Researcher: The site on this putative Amoebiasin-2 from Entamoeba invadens mixes exposed prolines and aromatic rings with polar side chains and backbone. How can a helical minibinder cover the greasy parts without stranding polar groups away from water?

The target is: MNISLLFVLLIGAFSVKTRLTEKENEKVIKVKLEDTIEINVRTNPTTGYDWNMKLNNAKLILSSDTTTAVPHEPSMVGFPSDRLFVLKPQEPGTTIIELNYIRPWMPDNAARKLKYTIIIQ

The starting binder is: SNESEEEKKQKFIAYLRKMIKQLEQHIKLTYNVIEELYREIEEGDGKDLEEKKKEYEENIELLIMIIDNLKQAKAKLEKLLQ

Modelled complex:
């Protein structure tokens, strides 16, 4: 066994936070089983809209879902917030994360849709 | 998960109640922004007057939208609680 292979195994033991935003929409993201996935998306509940998350299987679980108000500035319309979803892999495989930007009383009328394909290795 | 229909309904009701509280808070905040802009337009030295008038009108339109969203959310909640 060469030294290069052993070194790769040691580096691979670190857990990593994979940070996603709207920029990664429709992309395929590879993560390790020990990693954490964070999705940070802007929301503006002033407009009645907010994100609704759907997972197609249990290979990822949602471990936290927090909302933080964006400090108000004079140029802002309404009172936006940042929403942070934290997800944890449970087993190897593929999971699709869908986020739909809806008003909850009109769930069939998404104004924005995001899709992330997560490959858990 | 094998979440029951009643559990899904109760989660949706809780989410609607949270959204309604946020909209009510945003009405109060938007009203305060409108009052401050009106005061600045009437009592200010005229600097940035056109910009302030535009912001005033935009916030009036926003307030109308929030009130309409609140009415719709409350109507949906009331229907679910029947």
């Amino acid at each position: 066994m060469n030294i290069s292979l052993l070194f790769v195994l040691l580096i691979g033991a670190f857990s990593v936070k994979t940070r996603l935003t709207e920029k990664e929409n429709e992309k395929v993201i590879k993560v390790k089983l020990e990693d954490t996935i964070e999705i940070n998306v802007r929301t503006n509940p002033t407009t009645g809209y907010d994100w609704n998350m759907k997972l197609n299987n249990a290979k990822l679980i949602l471990s936290s879902d927090t909302t933080t108000a964006v400090p108000h500035e004079p140029s802002m319309v309404g009172f936006p917030s940042d929403r942070l979803f934290v997800l944890k892999p449970q087993e190897p495989g593929t999971t699709i994360i869908e986020l739909n930007y809806i008003r909850p009383w009109m769930p069939d009328n998404a104004a924005r849709k995001l899709k992330y394909t997560i490959i858990i290795q | 998960s094998n979440e029951s229909e009643e559990e899904k309904k109760q989660k949706f009701i809780a989410y609607l109640r949270k959204m309604i509280k946020q909209l009510e808070q945003h009405i109060k905040l938007t009203y305060n922004v409108i009052e401050e802009l009106y005061r600045e337009i009437e009592e200010g030295d005229g600097k940035d007057l056109e910009e302030k008038k535009k912001e005033y009108e935009e916030n009036i339109e926003l307030l109308i939208m929030i009130i309409d969203n609140l009415k719709q959310a409350k109507a949906k909640l009331e229907k679910l609680l029947q």

Modeller: Every structure and binding outcome here is computed, not measured. Each step is made from, and compared with, the best design so far.

Researcher: In the binder's first helix, L23 rests against target W105. Does L23K impair binding?

Modeller: Yes, severely in the prediction, so leucine stays. No reliable binding arrangement emerges, probably because a charge is costly in this nonpolar spot.

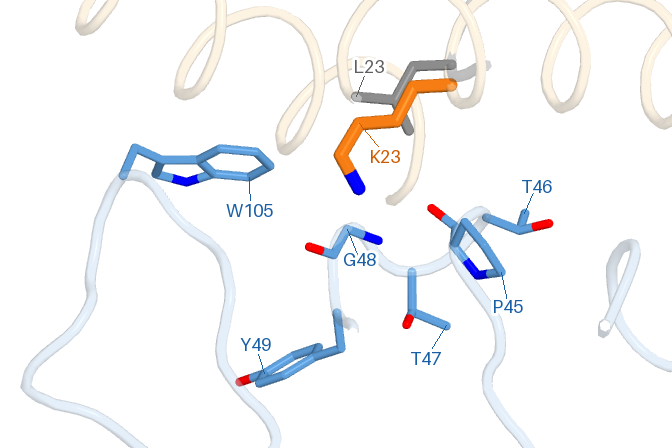
L23K overlaid on the earlier pose near target P45 and W105, with the old side chain gray, the new one orange and the target blue. In every panel, a dashed line is a polar contact in that particular model; the discussion ignores those that don't recur across predictions.

Researcher: Binder M19, a turn away, touches target G48 and P104. Is M19F expected to enhance or reduce affinity?

Modeller: It is expected to enhance it greatly, and is carried forward. Phenylalanine adds target P45 and W105 to those contacts. Its broad ring seems to fill the space between them, outweighing a lost hydrogen bond from binder H26 to the target's T46 backbone.

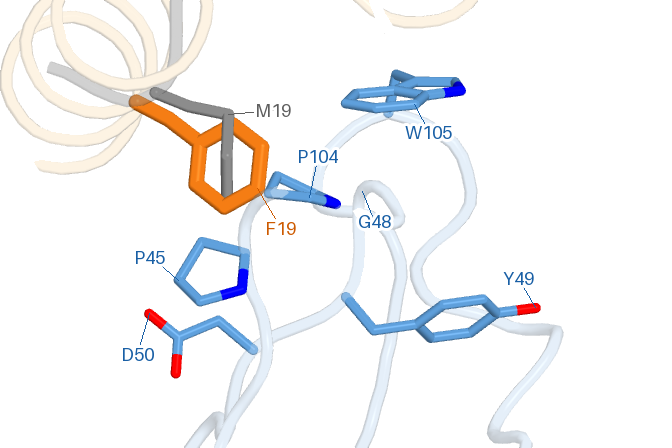
M19F among target P45, G48, P104 and W105.

Researcher: In the second helix, Q72 lies against target W105 and hydrogen-bonds to it. Does binding rise after Q72K?

Modeller: No, predicted binding stays flat, and glutamine remains. Lysine keeps the contact without the hydrogen bond, suggesting that the bond adds little.

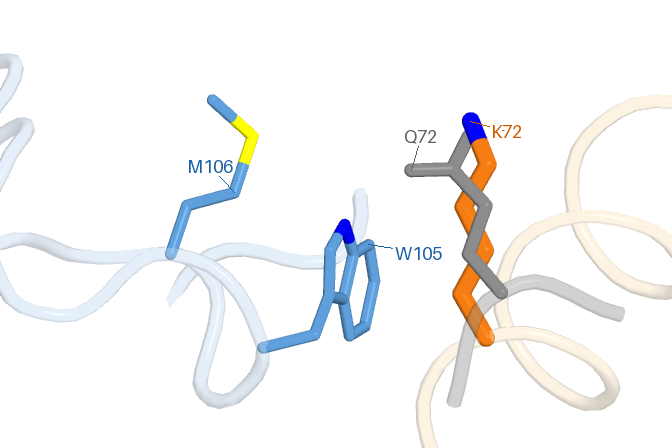
Q72K beside target W105 and M106.

Researcher: Now Q72K comes with Y15F, where the first-helix tyrosine touches target P104. What happens to complex formation?

Modeller: It is predicted to be favoured, and both substitutions are kept. F15 reaches target D50, W51, N52, I102 and P104, while K72 stays on W105. Since Q72K alone was neutral, Y15F probably supplies the gain, perhaps by settling better without a hydroxyl to accommodate.

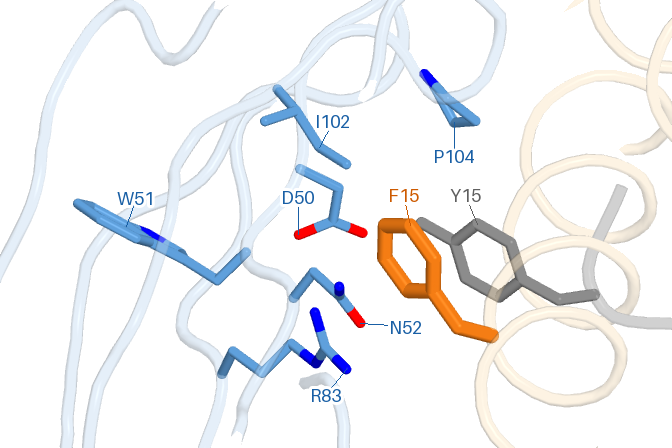
Y15F near target D50, W51, N52, I102 and P104.

Researcher: Second-helix E58 has no steady target contact. Does E58A push affinity up or down?

Modeller: Neither, the prediction suggests, so it is set aside. Alanine makes no steady contact either, which fits a position outside the interface.

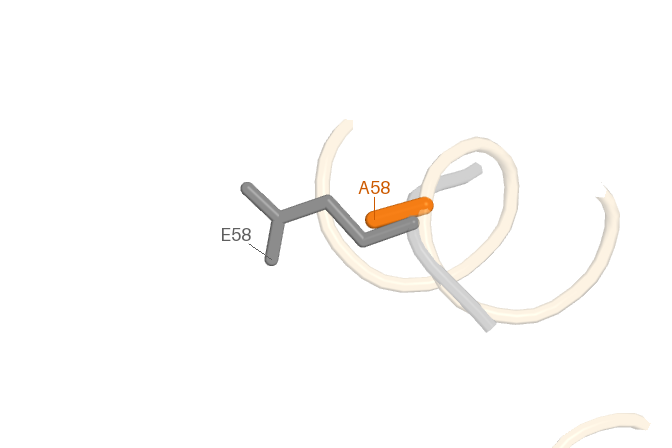
E58A, with no target residue close enough to draw.

Researcher: The binder's terminal S1 brushes target N56, N57 and A58. Second-helix N69 hydrogen-bonds to the target's T46 backbone and touches G48 and W105. Does S1V with N69K impair binding?

Modeller: Yes, predicted binding suffers badly, and both are dropped. The complex cannot be modelled with confidence. I suspect lysine is too long for asparagine's close backbone contact, though neither substitution is isolated.

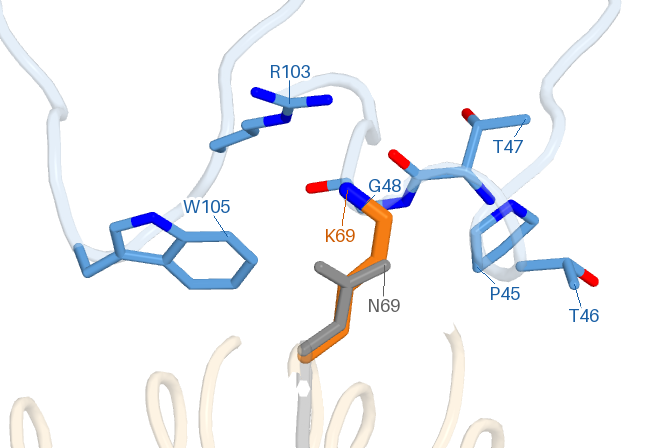
N69K overlaid on the earlier pose near target T46, G48 and W105.

Researcher: First-helix V33 has no steady contact, and second-helix M65 grazes target T46 and T47. Is V33K with M65R enhancing or reducing?

Modeller: It is expected to enhance affinity, and the pair joins the best design so far. K33 reaches target V77, while R65 has no steady partner. Lysine's long hydrocarbon stem may extend the interface, but the credit cannot be divided.

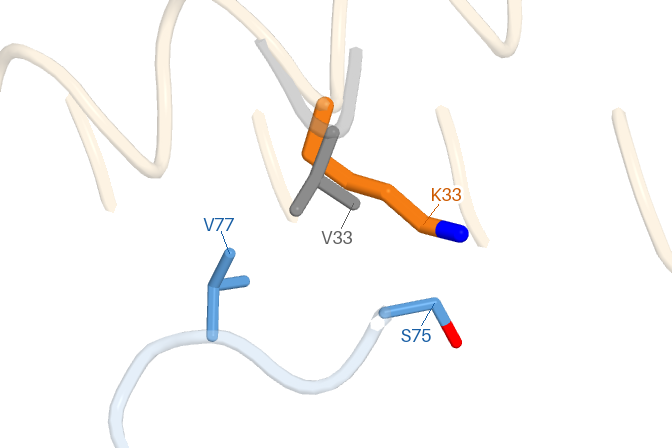
V33K near target S75 and V77.

Researcher: Binder L23 now touches target P45, and second-helix K76 lies against target W105. Does binding rise after L23K with K76A?

Modeller: No, predicted binding falls sharply, and neither is kept. Both new residues retain those partners, but binder F19 loses P45 and binder H26 loses T46. L23K is the likelier cause, given its earlier result alone.

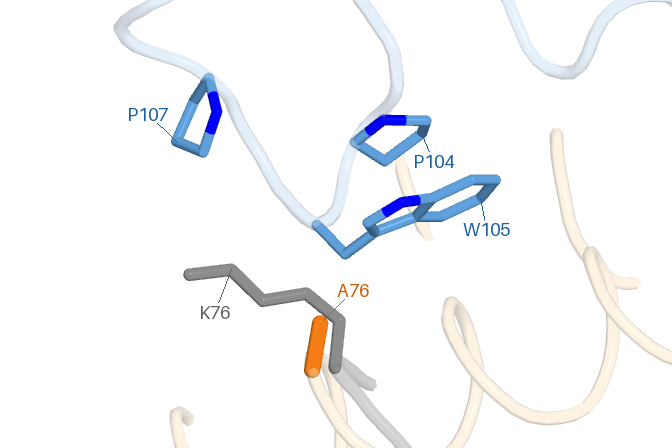
K76A near target P104, W105 and P107.

Researcher: First-helix F12 touches target N52, I102, P104 and P107, and second-helix I66 touches T46. How does F12L with I66M affect complex formation?

Modeller: It is predicted to be essentially unaffected, so the originals stay. L12 keeps only P107, and M66 still meets T46. The ring's wider reach may be dispensable, unless methionine compensates.

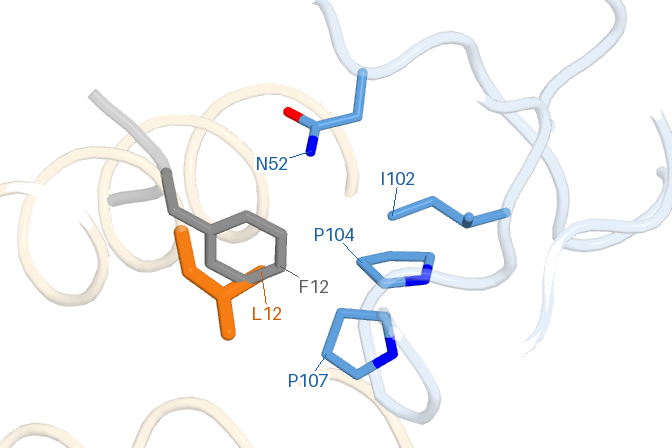
F12L near target N52, I102, P104 and P107.

Researcher: First-helix T30 skims target V77. Does T30R move affinity up or down?

Modeller: Down, by prediction, so threonine stays. Arginine only brushes target F79, and binder K33 loses V77. The bulky cation may disturb its neighbour without finding a good partner itself.

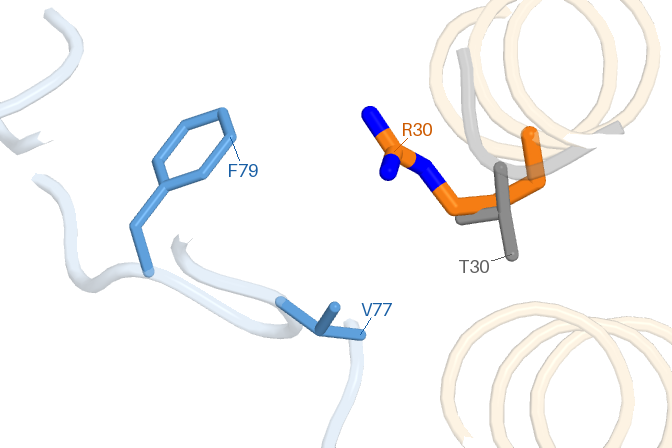
T30R near target V77 and F79.

Researcher: Binder F15 covers target D50, W51, N52, I102 and P104, while binder R65 has no steady contact. Does F15Y with R65D impair binding?

Modeller: Yes, predicted binding weakens, and both are discarded. Tyrosine keeps those contacts, adds target R83 and hydrogen-bonds to the D50 backbone, while aspartate finds no steady partner. That bond may not repay the hydroxyl's loss of water, though the charge reversal could also matter.

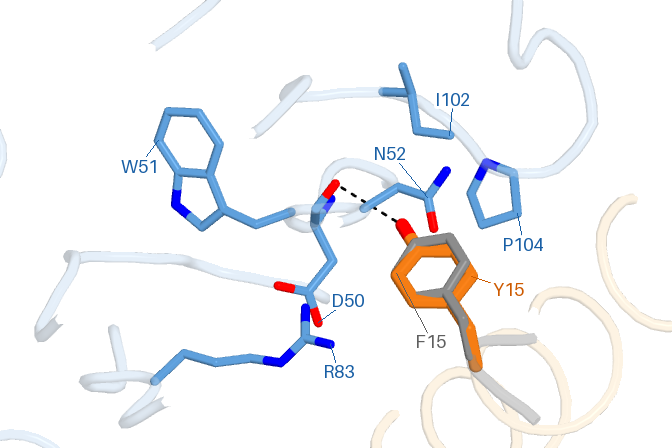
F15Y near target D50, W51, N52, R83, I102 and P104.

Researcher: Binder I66 sits against target T46. Is I66L expected to enhance or reduce affinity?

Modeller: It is expected to reduce it, so isoleucine stays. Leucine still meets T46, but binder N69 loses target G48. Shape may matter here, with leucine's different branching nudging the helix.

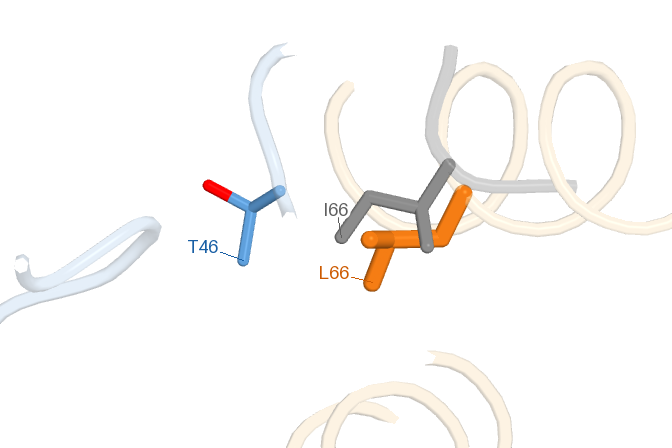
I66L beside target T46.

Researcher: In the first helix, L16 touches target P104 and L23 touches P45. Does binding rise after L16V with L23I?

Modeller: No, predicted binding drops steeply, and the leucines stay. No dependable placement is found. Both replacements branch next to the backbone, which could weaken the helix or spoil its fit against the prolines, but either might be responsible.

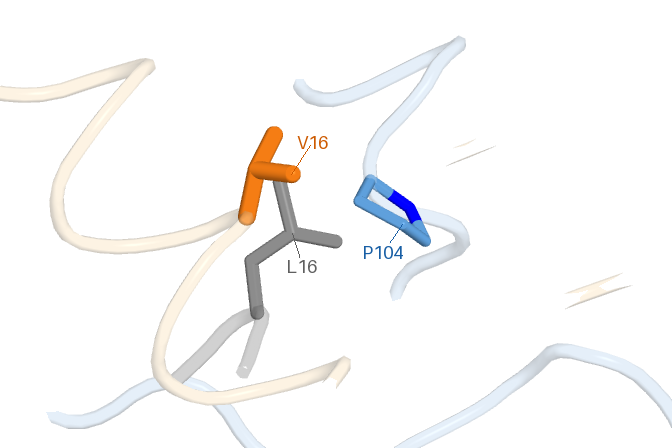
L16V beside target P104.

Researcher: First-helix K18 forms a salt bridge and a backbone hydrogen bond with target D65. Binder F19 touches target P45, G48, D50, P104 and W105. What does K18E with F19D do to complex formation?

Modeller: It is predicted to be strongly disfavoured, and both are dropped. No credible arrangement appears. Glutamate would face a like charge, and aspartate would put a charge where a ring covers largely nonpolar surface, so both could contribute.

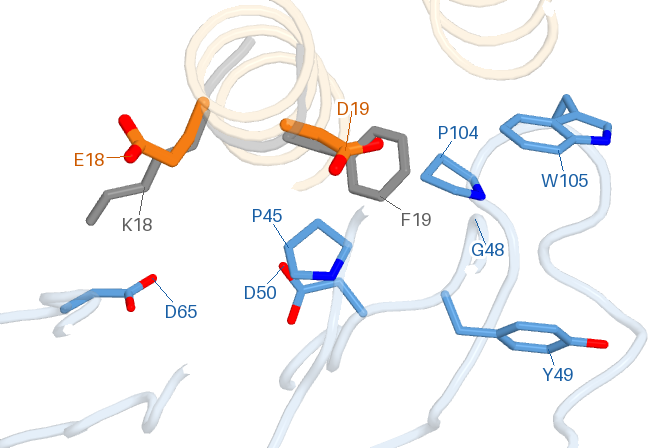
F19D and K18E overlaid on the earlier pose near target P45, D50, D65, P104 and W105.

Researcher: Binder F15 spans the patch from target D50 to P104, and binder L16 also touches P104. Does F15L with L16K push affinity up or down?

Modeller: Far down, in the prediction, so neither is retained. The binder's position becomes uncertain. Shrinking the ring and adding a charge beside it plausibly undermines the nonpolar cover, though their effects are not separated.

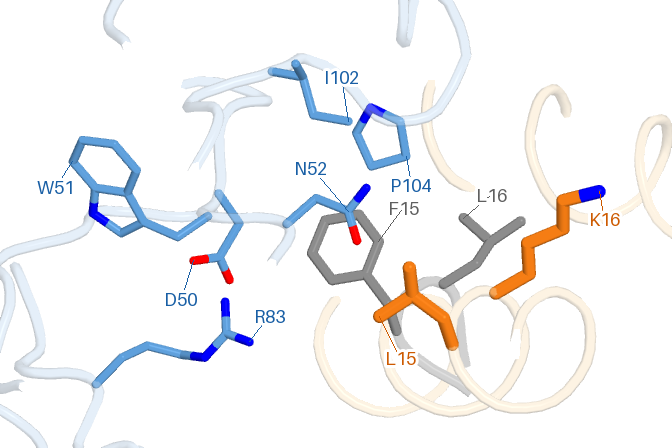
F15L and L16K overlaid on the earlier pose near target W51, I102 and P104.

Researcher: Binder K18 pairs with target D65, and binder K72 lies on target W105. Does K18N with K72M impair binding?

Modeller: No, predicted binding is left intact, but with no gain the lysines stay. N18 hydrogen-bonds to target T67 instead, and M72 still meets W105. The salt bridge therefore looks replaceable.

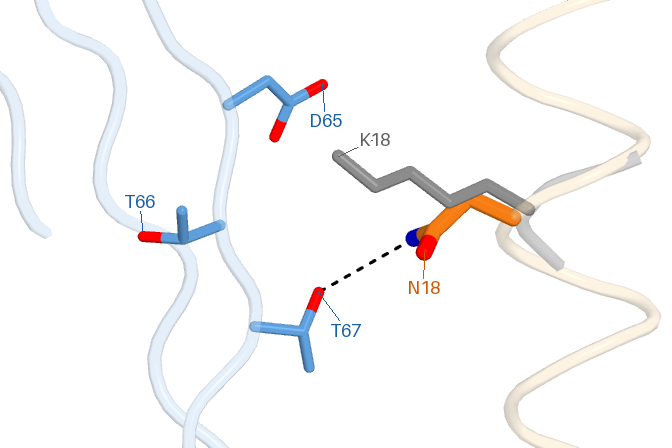
K18N near target D65, T66 and T67.

Researcher: Binder F15 lies on the patch around target W51 and I102, and binder K76 on target W105. Is F15Y with K76A enhancing or reducing?

Modeller: It is expected to reduce affinity, so both are left out. Tyrosine hydrogen-bonds to the target's D50 and I102 backbone, and alanine still touches W105. K76A may contribute, but each comparison involving tyrosine here favours the design with phenylalanine, despite these added bonds.

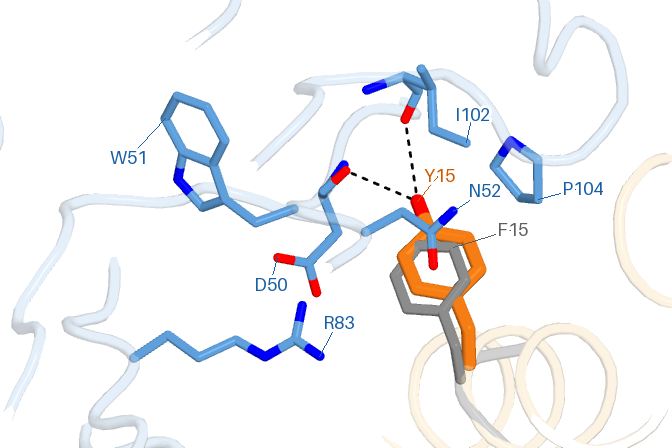
F15Y near target D50, W51, I102 and P104.

Researcher: First-helix L29 rests on target F79. Does binding rise after L29E?

Modeller: No, predicted binding falls, and leucine stays. Glutamate leaves F79 and only grazes target V77, probably because a carboxylate prefers water to an aromatic face.

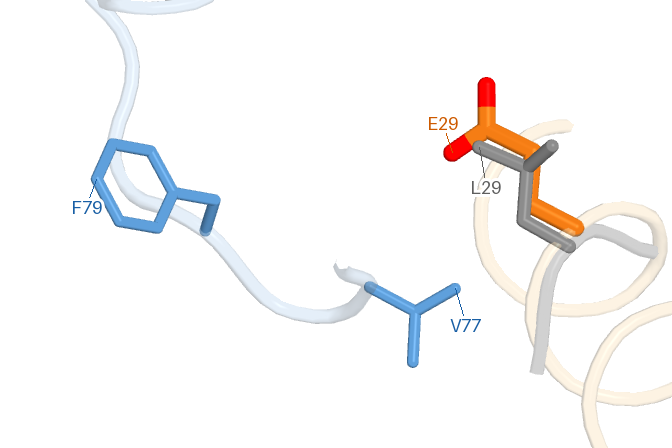
L29E near target V77 and F79.

Researcher: Which design is best overall?

Modeller: The one carrying Y15F, M19F, V33K, M65R and Q72K. It is predicted to bind far better than the start, with a confidently modelled interface.

Its sequence is: SNESEEEKKQKFIAFLRKFIKQLEQHIKLTYNKIEELYREIEEGDGKDLEEKKKEYEENIELLIRIIDNLKKAKAKLEKLLQ

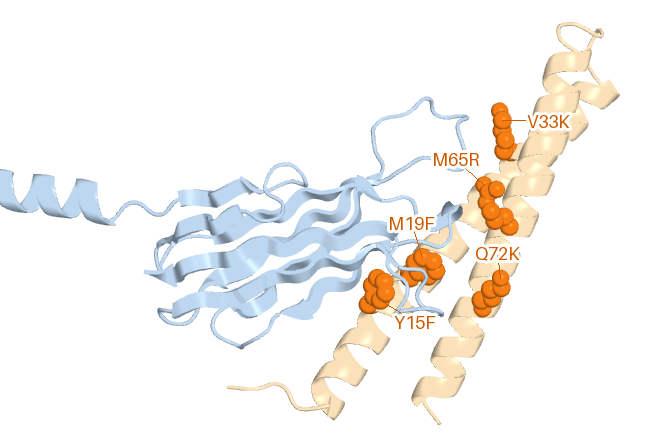
The final complex, with the target pale blue, the binder pale orange and side chains that differ from the start as orange spheres.

Researcher: What does this target want from a binder?

Modeller: The predictions favour a nonpolar face on the first helix: F15 against target W51, I102 and P104, F19 between P45 and W105, and leucines at 16, 23 and 29 against P104, P45 and F79. On the second helix, they favour keeping I66 against target T46 and, less certainly, N69 bonded to its backbone. Binder K33 at target V77 is favoured together with R65.

Binder positions 12, 18, 58 and 72 look more tolerant. The predictions argue against charges within the nonpolar face, arginine at 30, leucine at 66 and probably tyrosine at 15. Here they reward well-fitting nonpolar side chains more consistently than extra hydrogen bonds.